Engineer: The target is a PIN domain-containing protein from Cyanophyceae, possibly just one domain of it. The site spans several helices, neighbouring loops and a little of a strand.

Target sequence: MLQKVIVDTSVLVASIDQSERHHTWVVQQLEQMEPPLLTCEAVISETWFLLGRVRGAREAFLPYLEQEQLQVVFSLESEIASVLALMKRYESVPASLADAELVRMAELYPRSSVFTLDSDFQIYRKYRDIPIPLIFPSV

Starting minibinder: DKLEEAIRLLKKLKENPKNPLIWPIIKFLLKHIIEAYRPYSPRLKRLTDELDREMRKKDPDSDERKRRIIQEILDILEEIRRDRDRDRDRDRDR

Here is the predicted structure of the unmutated complex.
Amino acid sequence: MLQKVIVDTSVLVASIDQSERHHTWVVQQLEQMEPPLLTCEAVISETWFLLGRVRGAREAFLPYLEQEQLQVVFSLESEIASVLALMKRYESVPASLADAELVRMAELYPRSSVFTLDSDFQIYRKYRDIPIPLIFPSV
Amino acid sequence: DKLEEAIRLLKKLKENPKNPLIWPIIKFLLKHIIEAYRPYSPRLKRLTDELDREMRKKDPDSDERKRRIIQEILDILEEIRRDRDRDRDRDRDR
Repeated sequence: MLQKVIVDTSVLVASIDQSERHHTWVVQQLEQMEPPLLTCEAVISETWFLLGRVRGAREAFLPYLEQEQLQVVFSLESEIASVLALMKRYESVPASLADAELVRMAELYPRSSVFTLDSDFQIYRKYRDIPIPLIFPSV
Repeated sequence: DKLEEAIRLLKKLKENPKNPLIWPIIKFLLKHIIEAYRPYSPRLKRLTDELDREMRKKDPDSDERKRRIIQEILDILEEIRRDRDRDRDRDRDR
């Protein structure tokens, strides 16, 4: 039984940036996971932007893309209506474009978990009312 | 401490060279160690580049080569740690 892991921006940044509060926990989780991890282009763009402030971090991120450790498996063009509906539903949170894409991915991959440091994922629901399974640092 | 984390993660990578998810993190740590400990930089950079090439291969027989390179890097990092500990002992005695 294969369970897919969907990763968000917070995890990818924290995996490389040692100053992040949950860096050690994220690294420990990665030690136990099997590639590829699933993500979307919006997450890649956000991660690239945020890593620009940490010397050498963008170069360290490249192997995730070059060596097929991350798979960009989401098409916004194909899912635009669903993503816009999710952004509207969660506008008060507010959900970013990346958040909405990840929630839609959780719907498209029913045996998946979202690996995140963002507590807002505890609010989001797949299929309107089902909690998203999370890999999240909490009690 | 980048040095201690690099040592720990390289030991983990040596145990399972097939799981490359921690390699980008190790590369980041090694880059900073190479810059910080200049007498070791040429050897450490060469081995880091060599391991990176092995990690890019889709050769199921590369695990033995990866383990050898990882151990060579670990030997250098442990030498750096010993030098740093000796310097700290000297500073405490002043």

How do they meet?

Analyst: Every structure and binding effect here is computed, not measured. The binder's second helix and the loop before it cover a largely nonpolar patch, including target I16, L30, L37 and Y64, with polar contacts around the edge. Each step modifies the template, the best design so far.

Engineer: What do W23L, P24V and F28W do together in helix 2?

Analyst: They score far below the template. Originally W23 grazes target Q67, P24 rests on target P63 and Y64, and F28 nestles among target I16, V54, G56, A57 and A60. The variant has no reliable placement, and no single substitution can be blamed.

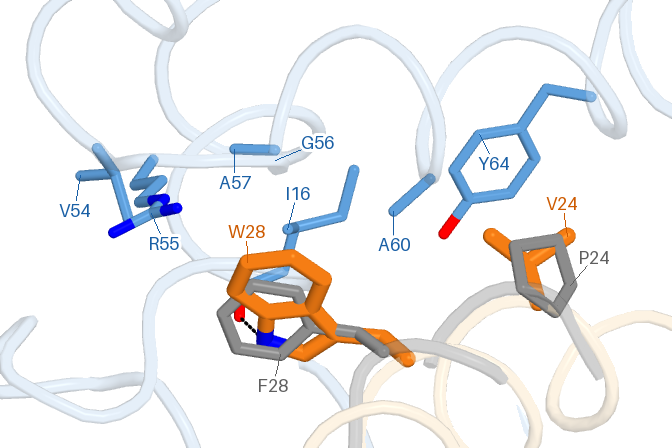
F28W and P24V near target I16, A60 and Y64, with old side chains gray, new ones orange and target residues blue. Each close-up shows one of several predicted models, with close polar atoms joined by dashes; only those that persist from model to model count as bonds in the text.

Engineer: And I22Y, early in that helix?

Analyst: Predicted binding is reduced. Isoleucine touches target L30 and E31, while tyrosine keeps only the glutamate. Its larger ring may fit poorly against the leucine.

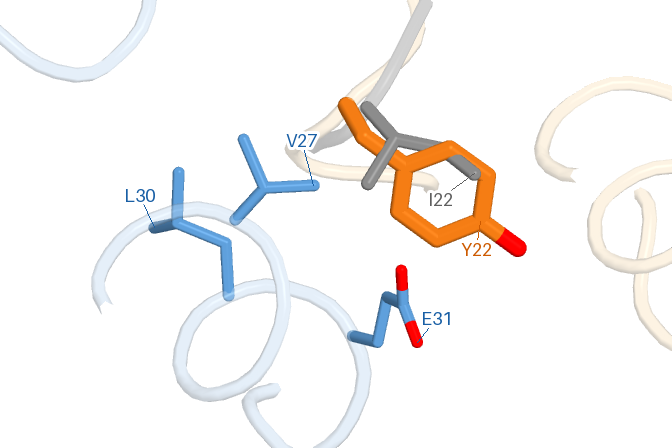
I22Y beside target V27, L30 and E31.

Engineer: What about L21T, in the preceding loop?

Analyst: It is predicted to be very harmful. Leucine lies against target M33, E34, P35 and L37, and its backbone hydrogen-bonds to target Y64. Threonine yields no dependable binding arrangement, perhaps being too short and polar for this patch.

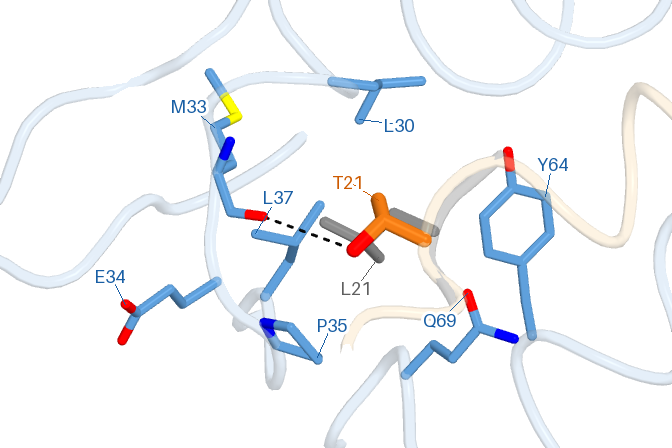
L21T near target M33, P35, L37 and Y64.

Engineer: How does L21Y fare?

Analyst: It comes out far behind in the prediction. Tyrosine keeps most of leucine's contacts and adds hydrogen bonds to the backbones of target L37 and Q69. However, binder I22 loses target L30, and binder F28 loses target V54, suggesting that accommodating the ring disturbs packing elsewhere.

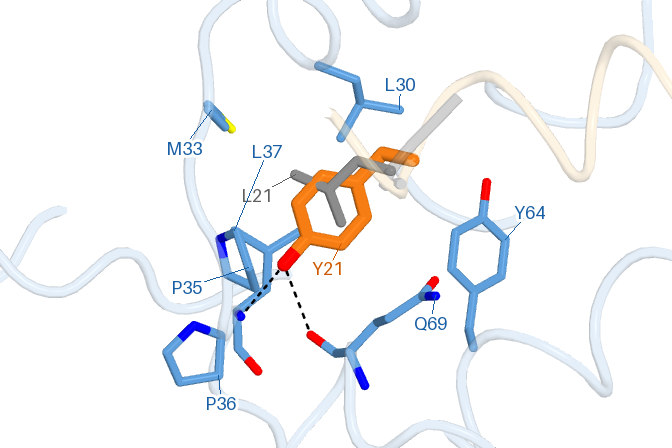
L21Y among target L30, L37, Y64 and Q69.

Engineer: What happens with I25P in helix 2?

Analyst: Predicted binding is improved, and this becomes the template. Proline touches target S15 and V27, as isoleucine does. Elsewhere, the backbone of binder P20 gains a hydrogen bond to target Q69, while binder W23 and K27 reach target P63 and A60, respectively. Proline is often tolerated near a helix's start, where its rigidity may help position its neighbours.

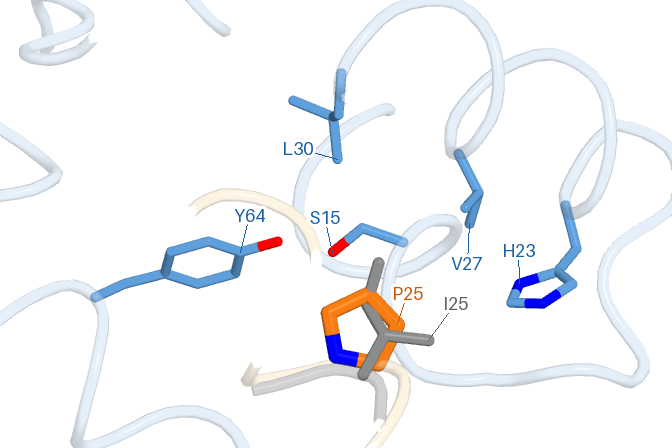
I25P beside target S15 and V27.

Engineer: And K2Q, P20Y and L21I together?

Analyst: That step scores far below the template. Q2 retains the hydrogen bond to target Q18, and Y20 still touches target Q69 but loses the backbone bond. I21 gives up target M33, P35 and the hydrogen bond to target Y64. A poorer loop fit is plausible, though no substitution is isolated.

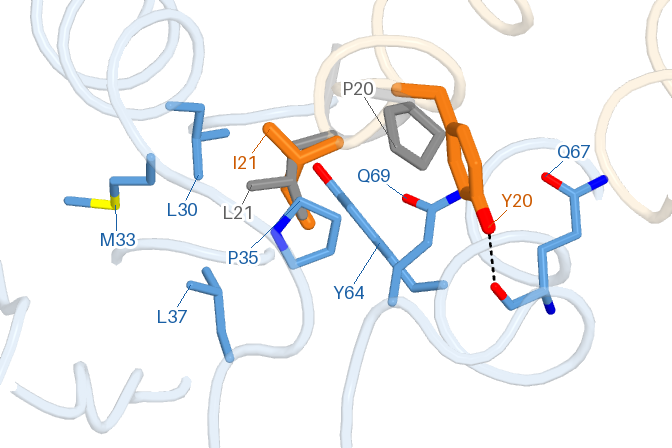
L21I and P20Y near target P35, Y64 and Q69.

Engineer: What of K31F, E35D and D63N?

Analyst: They come out ahead in the prediction, and all three join the template. In helix 2, F31 trades lysine's salt bridge with target E59 for packing against target R55, while staying on target G56. D35 preserves the salt bridge to target R55, and position 63 has no lasting contact either way. An aromatic ring can lie favorably along arginine, but the credit belongs to the set.

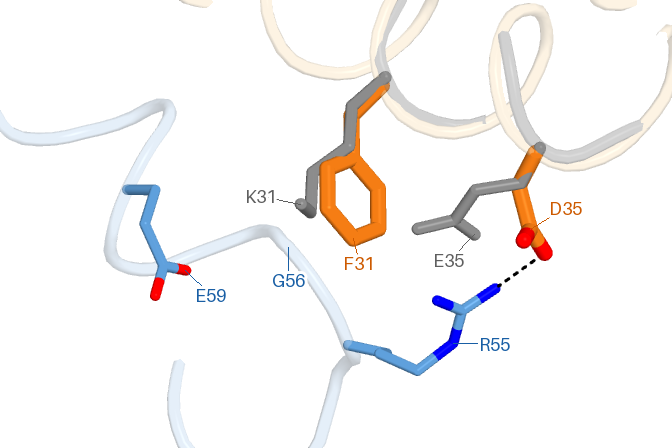
K31F and E35D beside target R55, G56 and E59.

Engineer: How about P24I?

Analyst: Predicted binding is sharply reduced. Isoleucine keeps proline's contacts with target P63 and Y64 and adds target I16. Yet binder L21 loses its backbone bond to target Y64, and binder W23 leaves target P63. Proline's compact ring probably helps seat this stretch.

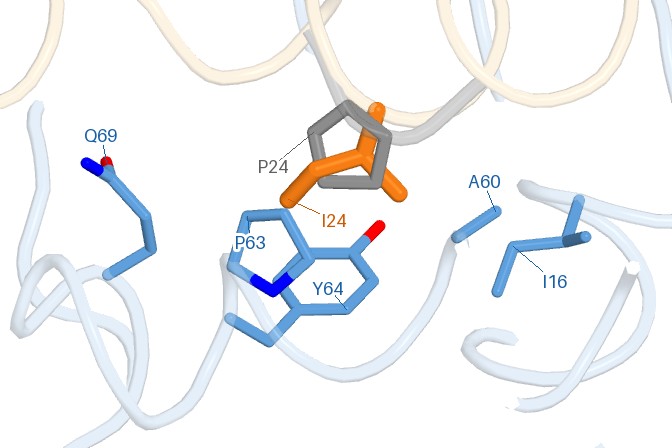
P24I near target I16, P63 and Y64.

Engineer: And K27I, F28G and E54A?

Analyst: Together they are predicted to be very harmful. I27 keeps lysine's packing but cannot hydrogen-bond to the backbone of target E59. G28 surrenders all the ring's packing, making only a backbone bond to target Q18, and position 54 stays out of contact. Losing the ring likely matters, and glycine may also loosen the helix.

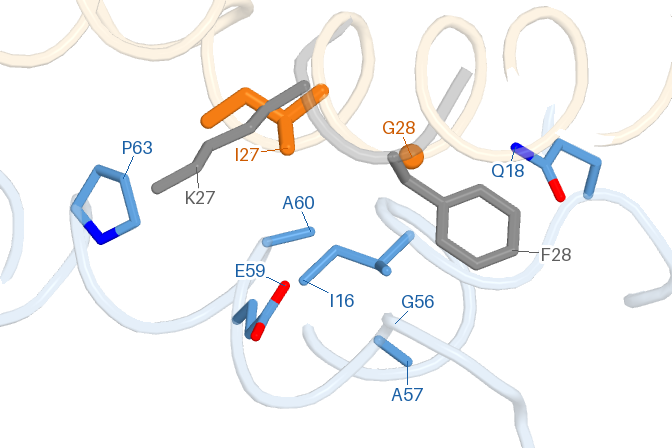
F28G and K27I near target I16, E59 and A60.

Engineer: What do D1E, E5R and K27E do?

Analyst: They score below the template. Position 1 loses a faint contact with target Q18. In helix 1, R5 still bonds to target Q18 but no longer to target H23. E27 only skims target E59, A60 and P63, where lysine makes steady contact. Repulsion between the glutamates may contribute.

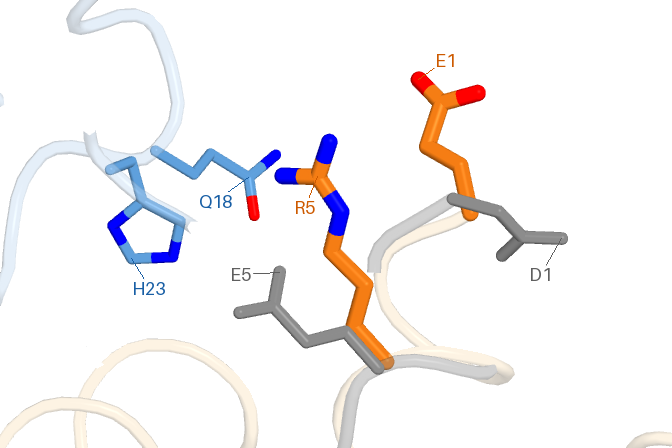
E5R and D1E near target Q18 and H23.

Engineer: And D83E, in helix 4?

Analyst: Predicted binding is essentially unchanged, so the template stays. Neither acidic side chain holds any contact with the target.

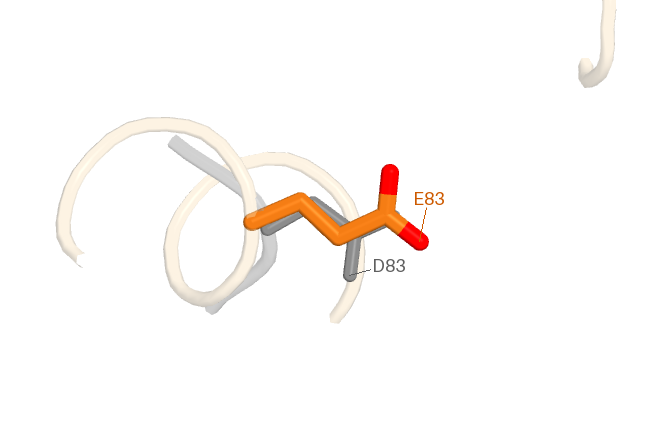
D83E, with no target residue near enough to draw.

Engineer: What about D35P?

Analyst: It is predicted to be harmless, but brings no gain and is not kept. Proline removes the salt bridge to target R55, which suggests that this peripheral charge pair contributes little.

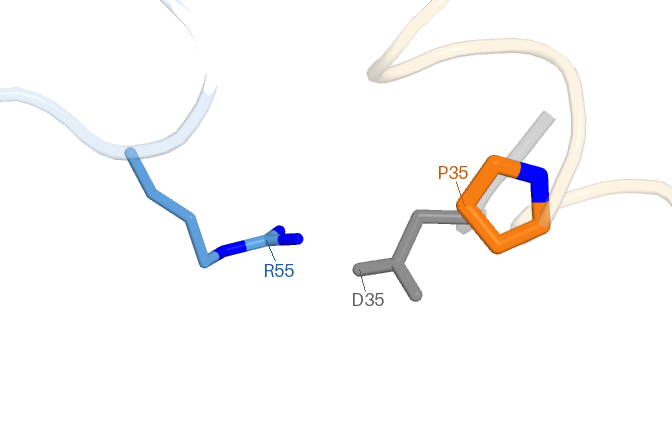
D35P beside target R55.

Engineer: How do P20K, D52T and R90S fare?

Analyst: They score about level with the template, which stands. K20 touches target Q69 without proline's backbone bond. In helix 3, T52 loses hydrogen bonds to target Q67 but also removes a negative charge near target E66, possibly an even trade. Position 90 remains off the interface.

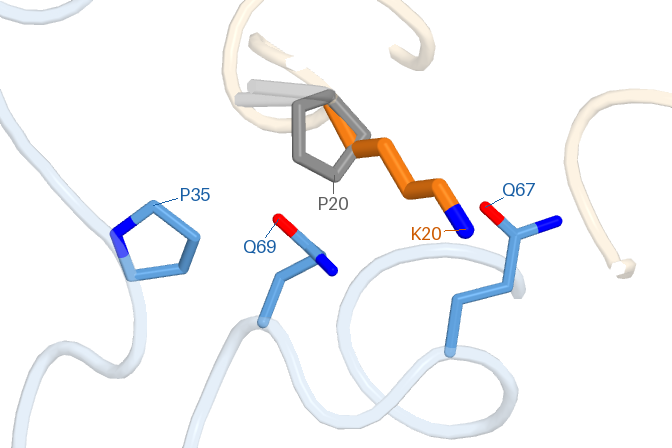
P20K near target P35, Q67 and Q69.

Engineer: And P20K alone?

Analyst: Predicted binding is again about unchanged, and proline stays. Packing against target Q69 persists while the backbone bond disappears, so that bond appears dispensable.

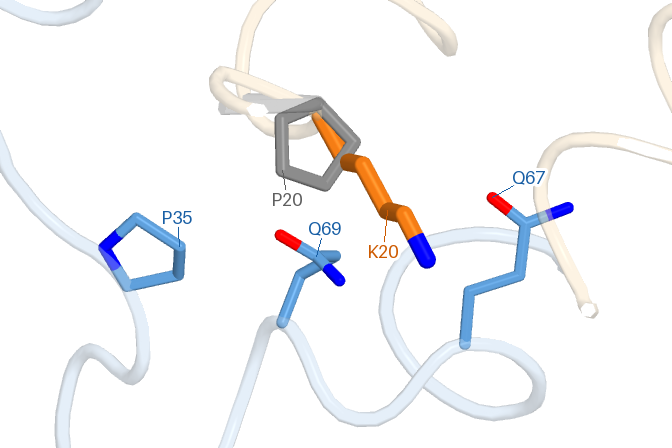
P20K beside target P35, Q67 and Q69.

Engineer: What happens with P25K, F28L and R56Q?

Analyst: They fall far behind in the prediction. K25 leaves target S15 and V27 for target I16, Q18 and H23, while binder K2 and E5 lose their hydrogen bonds there, perhaps displaced by the long lysine. L28 misses target V54, and Q56 loses the salt bridge to target E66. Any of these could contribute.

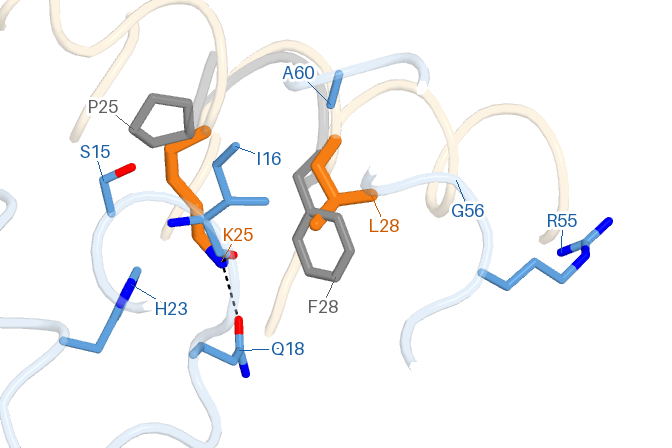
F28L and P25K near target I16, Q18 and H23.

Engineer: How about L21E?

Analyst: It scores far below the template. With glutamate, no trustworthy complex emerges. Burying a charge where leucine meets target M33, P35 and L37 is probably costly, especially beside target E34.

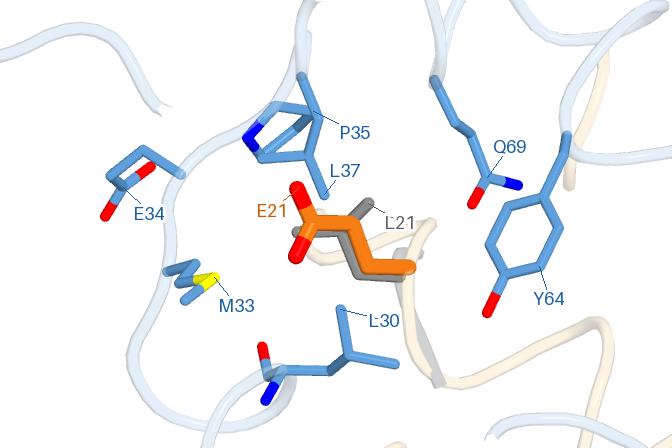
L21E, laid onto the earlier design's pose, near target M33, E34 and L37.

Engineer: And F28L by itself?

Analyst: Predicted binding is reduced. Leucine retains target I16, G56, A57 and A60 but falls short of target V54. Binder K2 and E5 also lose their hydrogen bonds, so those losses need no lysine at position 25. The smaller side chain may let the binder settle differently.

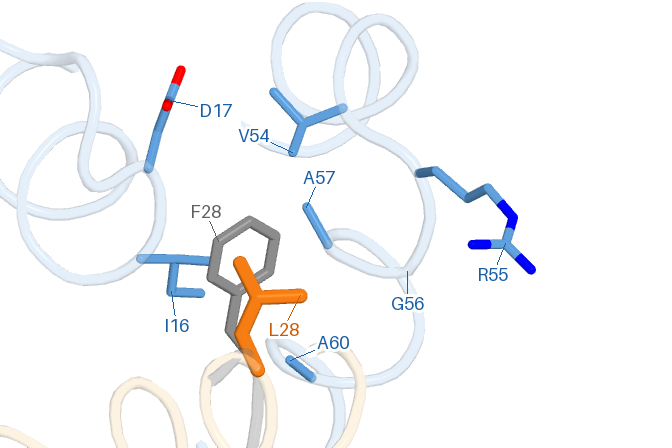
F28L among target I16, V54 and A60.

Engineer: What does F28R do?

Analyst: It is predicted to be harmful. Arginine touches target I16 and A60 and bonds to the backbone of target R55, but abandons target V54, G56 and A57. Binder F31 and H32 lose packing and a hydrogen bond, respectively, with target R55. A flexible, charged chain seems a poor replacement for the flat, nonpolar ring.

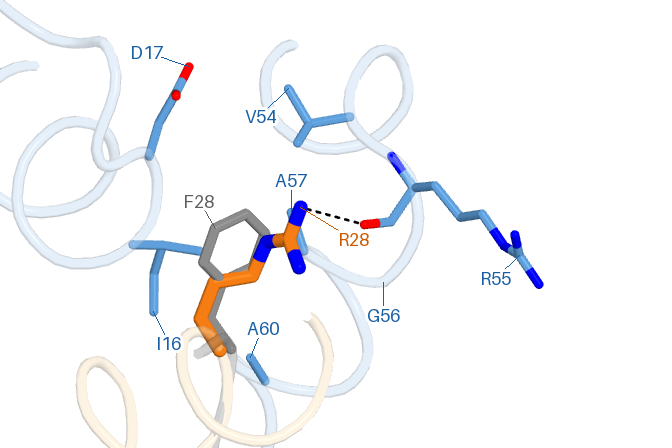
F28R near target I16, R55 and A60.

Engineer: Which design is best overall?

Analyst: The one carrying I25P, K31F, E35D and D63N, which scores far above the start and has a confidently predicted interface.

Final sequence: DKLEEAIRLLKKLKENPKNPLIWPPIKFLLFHIIDAYRPYSPRLKRLTDELDREMRKKDPDSNERKRRIIQEILDILEEIRRDRDRDRDRDRDR

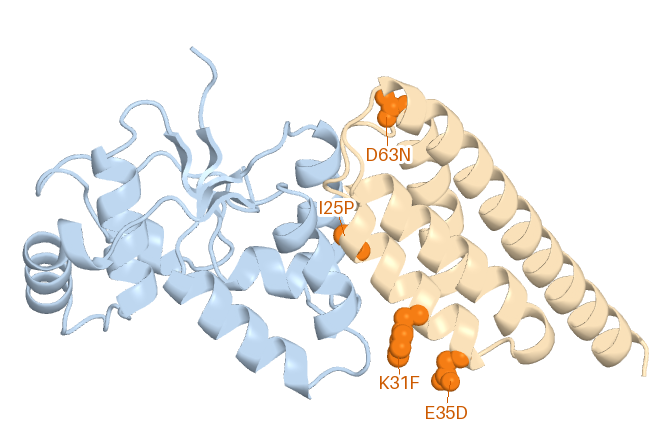
The final complex, with the target pale blue, the binder pale orange and side chains that differ from the start as orange spheres.

Engineer: So what does this target want from a binder?

Analyst: The predictions favor a closely fitted nonpolar core: binder L21 against target M33, P35 and L37, binder I22 against target L30, and binder F28 between target I16, V54 and A60. They also favor compact prolines at binder positions 24 and 25. F31 beside target R55 belongs to a helpful set, though its own share is unknown.

Around that core, the favored design keeps binder E5, K27 and R56 as polar partners, with evidence only from combined substitutions. Binder positions 20, 35 and 83 tolerate the replacements tried. The predictions argue against threonine, glutamate or tyrosine at 21, more bulk at 22 or 24, and a smaller or charged residue at 28. Added contacts at one position do not appear to pay when its neighbours lose their fit.